The target was a type 11 methyltransferase from Actinomycetes.

Target sequence: MTGGQAVTTVHGRCCPTAVYEAGLRSVAGRLWIRHTDGRRESLPVDRWRGGVKPGDAFLLRRCNGPTLDVGCGPGRLAAALTVRGIPALGIDVAPFAVELTRRAGAVALRRDVFGRLPGEGRWAALVLADGNIGIGGDPARLLSRTTELLAPTGRALVELEPPGRPTGAHLIRLEGPDGRVSRAFPWAFVGVEEIAHLAAGAGLRIMEIWRSKGRCFAALGS

Starting nanobody, numbered sequentially along the chain: QVQLQESGGGLVQAGGSLRLSCAASGTIFSDNYVGWYRQAPGKEREFVAAISPSGTTFYADSVKGRFTISRDNAKNTVYLQMNSLKPEDTAVYYCAVSKGFEEEPSGNAYWGQGTQVTVSS

All structures and binding outcomes were predicted by computation, not measured.

## Step 1: F58K

The predicted consequence of F58K was a large loss in binding. In the nanobody's CDR2 loop, Phe58 had rested against target Gly137, Ala169, His170, Leu171 and Pro186. With lysine, no reliable complex emerged, probably because a flexible, charged chain suited this largely nonpolar patch poorly. The starting design remained the current lead.

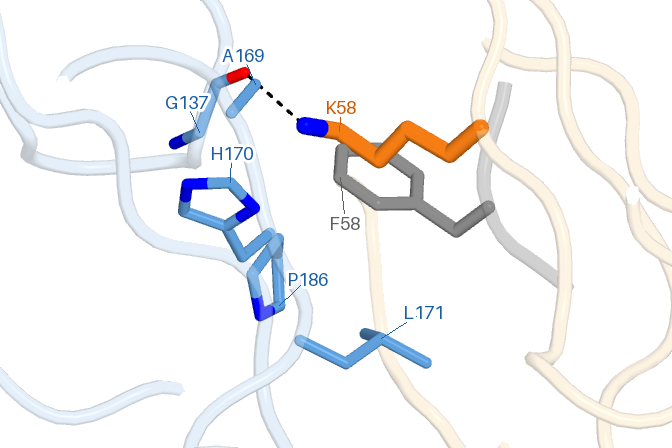
F58K, with the old side chain gray, the new one orange, and target Gly137, Ala169, His170, Leu171 and Pro186 blue. These views use one predicted model apiece and draw its polar contacts as dashes; the description keeps to bonds found in a majority of the models.

## Step 2: T56S and E103D

Against the current lead, T56S with E103D gave stronger predicted binding, and both were kept. Binder Thr56 had only grazed the target, whereas serine hydrogen-bonded to the backbone of target Gly137. In CDR3, the shorter Asp103 preserved the salt bridge to target Arg173 and the hydrogen bonds to target Ala184, while binder Glu102 took over the packing against target Arg183. Neither mutation could be credited alone.

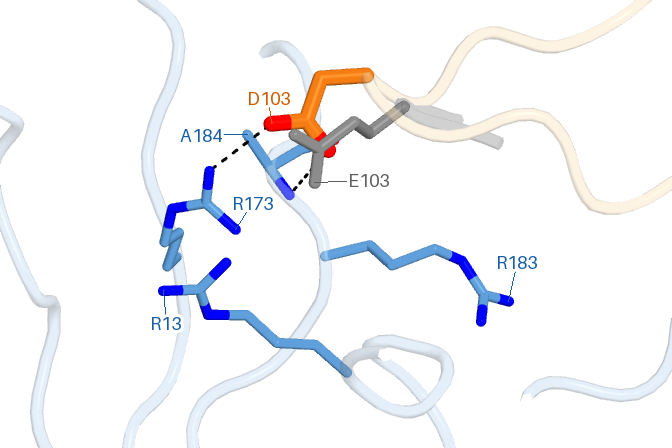
E103D beside target Arg13, Arg173, Arg183 and Ala184.

## Step 3: S52R and E102D

For S52R with E102D, the computed outcome was strongly negative. Binder Ser52 had hydrogen-bonded to target Asp138, and binder Glu102 had reached target Pro16 and Arg183. The variant could not be placed with confidence. Arginine's bulk, aspartate's shorter reach, or both may have been responsible.

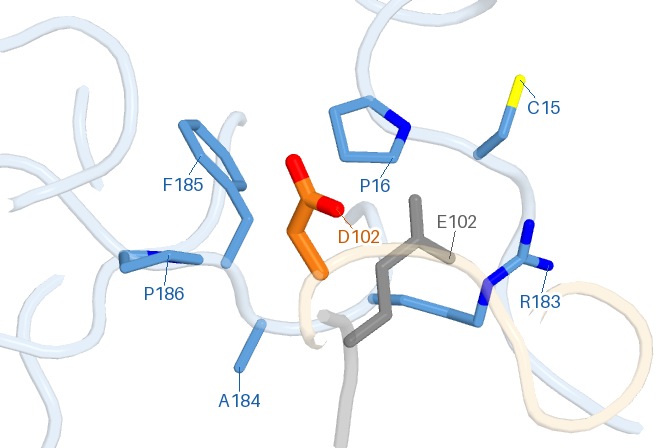
E102D, overlaid on the earlier pose, near target Pro16, Arg183 and Ala184.

## Step 4: F101A

F101A severely impaired modelled binding. The ring of binder Phe101 had lain against target Leu171 and Pro186, and alanine only skimmed the surface. The nanobody shifted, and its Glu102 lost the salt bridge to target Arg183, suggesting that the ring also positioned its CDR3 neighbours.

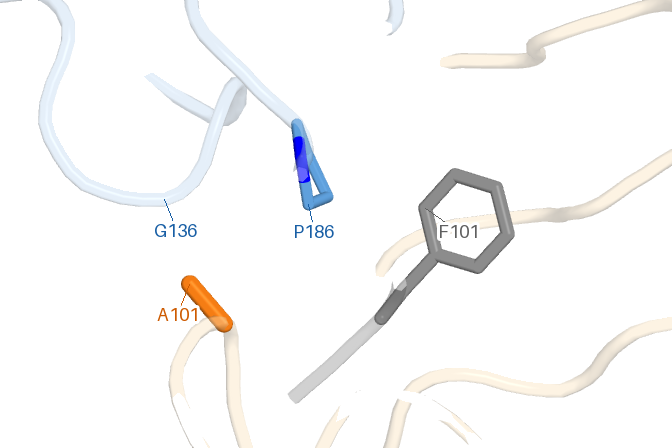
F101A near target Gly136 and Pro186, with the old binder overlaid on the new pose.

## Step 5: G100N

Here G100N raised predicted binding, and it joined the current lead. Binder Gly100 had made no lasting contact, while asparagine brushed target Gly3, Gly4 and Asp112. In CDR1, Tyr33 also gained packing against target Gly136 and Pro186, so the benefit may have been partly indirect.

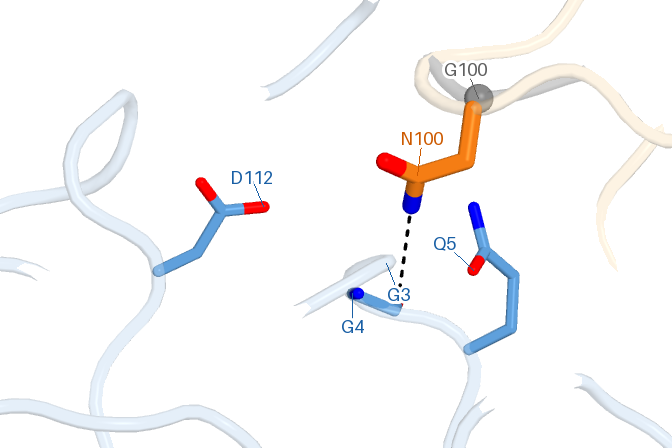
G100N beside target Gly3, Gly4, Gln5 and Asp112.

## Step 6: F101E

F101E brought a large loss in predicted complex formation. Where the binder's ring had covered target Leu171 and Pro186, glutamate left no dependable bound arrangement. A charge was probably costly to bury against those hydrocarbon side chains.

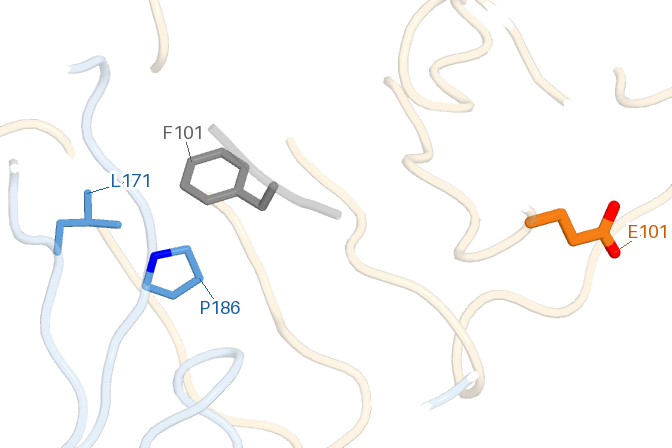
F101E, overlaid on the earlier pose, with target Leu171 and Pro186.

## Step 7: E102Y and D103E

Compared with the current lead, E102Y with D103E was predicted to bind more weakly. Binder Tyr102 still met target Pro16 but could not keep the salt bridge to target Arg183, and binder Tyr33 lost its packing. Binder Glu103 retained aspartate's contacts, which pointed toward the missing charge at 102, although the mutations were not separated.

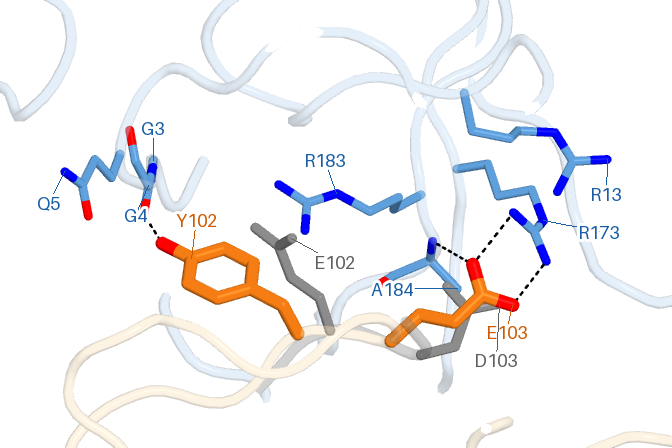
E102Y and D103E among target residues including Arg173, Arg183 and Ala184.

## Step 8: E102I

The computed effect of E102I on binding was sharply negative. Isoleucine held neither of glutamate's target partners, Pro16 and Arg183. The nanobody moved, and its Asp103 switched salt bridges from target Arg173 to Arg183. It seemed that two acids were needed to engage both arginines.

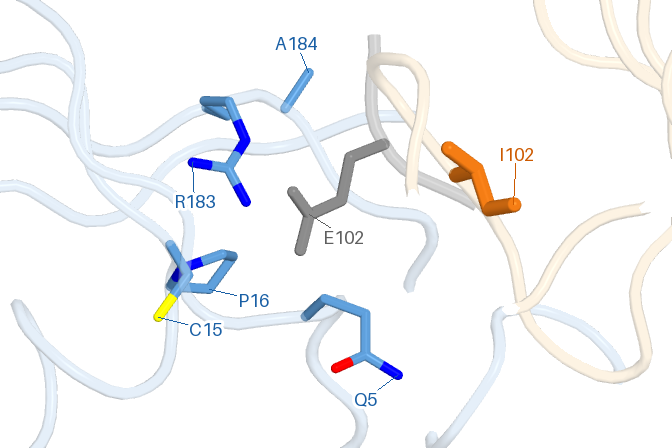
E102I near target Cys15, Pro16 and Arg183.

## Step 9: Y59F

Y59F hardly moved predicted binding and was not kept. Although next to binder Phe58, position 59 made no persistent target contact with either ring, so its hydroxyl appeared dispensable.

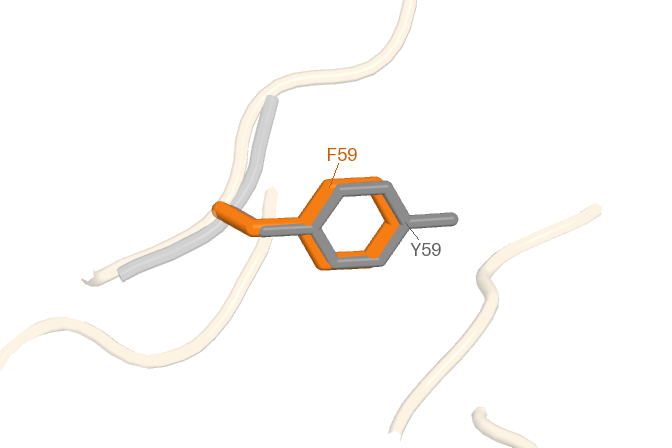
Y59F, with no target residue near enough to draw.

## Step 10: E102D

Here E102D, on its own, lowered predicted binding. Aspartate kept the salt bridge to target Arg183 but gave up target Pro16, and binder Tyr33 no longer packed against target Gly136. Charge was apparently only part of the requirement, with glutamate's extra methylene letting it reach both partners.

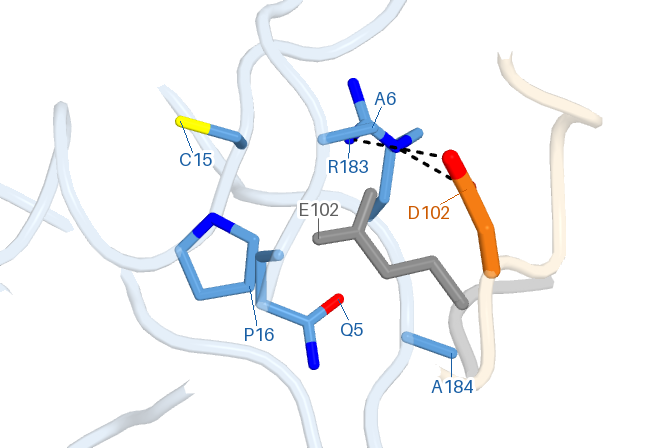
E102D beside target Pro16, Arg183 and Ala184.

## Step 11: E104Q

E104Q made no appreciable difference to modelled complex formation and was set aside. Glutamine still leaned on target Arg183 and added a hydrogen bond to the backbone of target Arg13. The binder's Glu104 had formed no salt bridge in the current lead, which may explain why its charge was expendable.

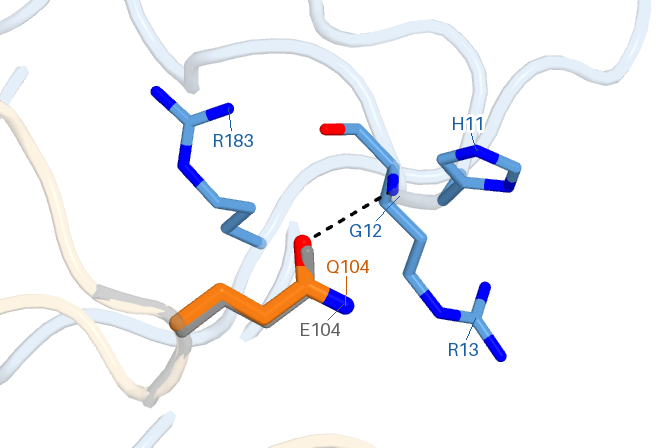
E104Q with target His11, Gly12, Arg13 and Arg183.

## Step 12: D103S

Set against the current lead, D103S came out weaker in predicted binding. Serine kept packing and a hydrogen bond with target Ala184, but the backbone-to-backbone bond there disappeared, along with the salt bridge to target Arg173. Binder Tyr33 and Glu102 also lost packing. A new salt bridge from binder Glu104 to target Arg183 evidently did not compensate.

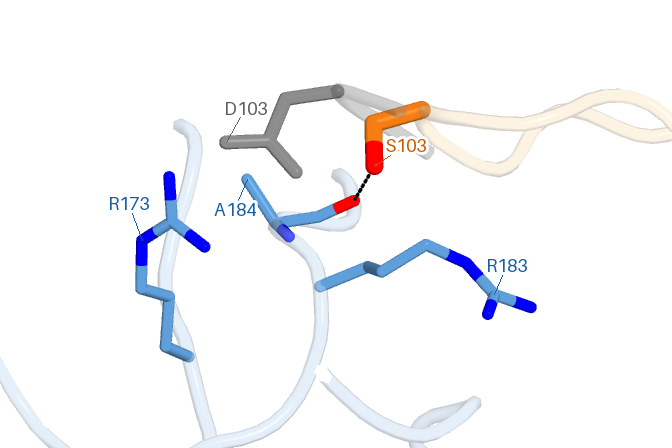
D103S beside target Arg173, Arg183 and Ala184.

## Step 13: P53K

For P53K, the computed binding outcome was heavily negative. Binder Pro53 had sat against target Arg141, whereas lysine merely grazed target Asp138, although binder Asp31 gained a backbone hydrogen bond to that arginine. Losing proline's rigidity, or bringing two positive charges together, could have caused the drop.

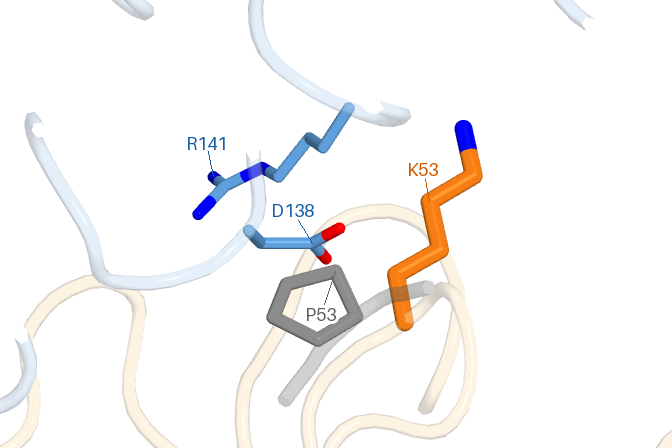
P53K with target Asp138 and Arg141.

## Step 14: F101Q

F101Q greatly impaired predicted binding. Glutamine found no stable contact to replace those with target Leu171 and Pro186, the nanobody shifted, and its Glu102 left target Pro16. Small, charged and neutral polar replacements had now all fared badly, implicating the loss of the large hydrophobic ring.

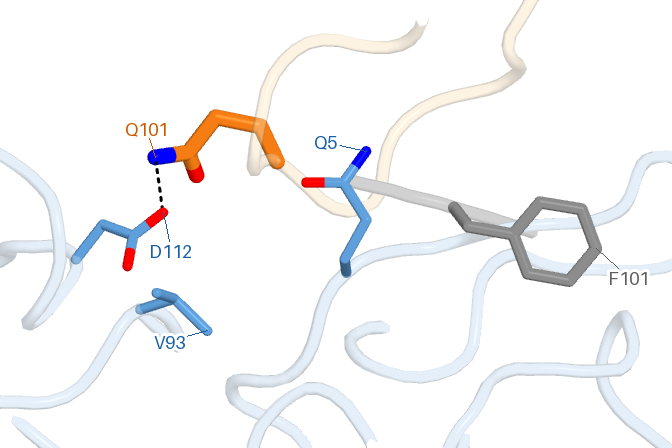
F101Q near target Gln5, Val93 and Asp112, with the old binder overlaid on the new pose.

## Step 15: F58Y and E104D

Here F58Y with E104D lowered predicted binding steeply. Binder Tyr58 kept most of phenylalanine's packing and hydrogen-bonded to the backbone of target Gly137, while binder Asp104 still touched target Arg183. Binder Tyr33 lost its packing, but the contacts did not explain so large a drop, and neither mutation could be singled out.

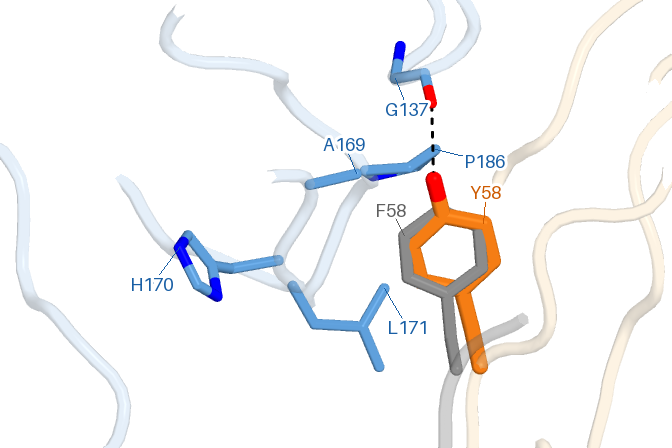
F58Y beside target Gly137, Ala169, His170, Leu171 and Pro186.

## What the predictions favored

The best design carried T56S, G100N and E103D, and was predicted to bind far better than the start.

Final sequence: QVQLQESGGGLVQAGGSLRLSCAASGTIFSDNYVGWYRQAPGKEREFVAAISPSGSTFYADSVKGRFTISRDNAKNTVYLQMNSLKPEDTAVYYCAVSKNFEDEPSGNAYWGQGTQVTVSS

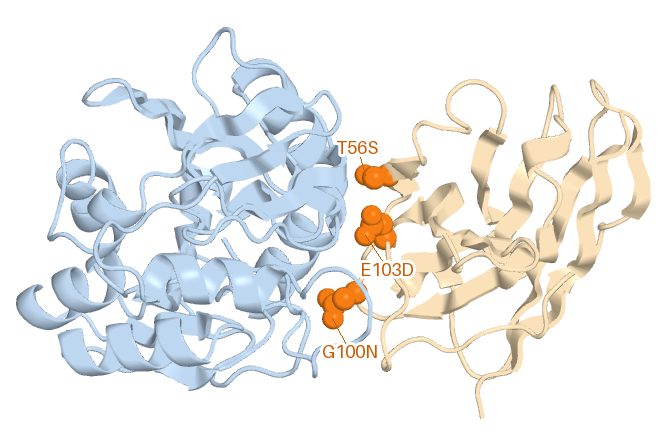
The final complex, with the target pale blue, the binder pale orange and the side chains from T56S, G100N and E103D as orange spheres.

The predictions favored phenylalanines at binder positions 58 and 101, covering target Leu171 and Pro186 with support from binder Tyr33 and Phe47. They also favored two CDR3 acids: glutamate at 102, spanning target Pro16 and Arg183, and an acid at 103, aspartate in the best design, for target Arg173 and the Ala184 backbone.

In CDR2, the favored design used serines at 52, 54 and 56 to hydrogen-bond with target Asp138 and Gly137, and proline at 53 against target Arg141. Asparagine was preferred to glycine at binder position 100, while Y59F and E104Q were tolerated.

The changes to avoid were removing the ring at binder position 101, shortening or neutralizing the acid at 102, neutralizing 103, and placing long, positive side chains at 53, 58 and possibly 52.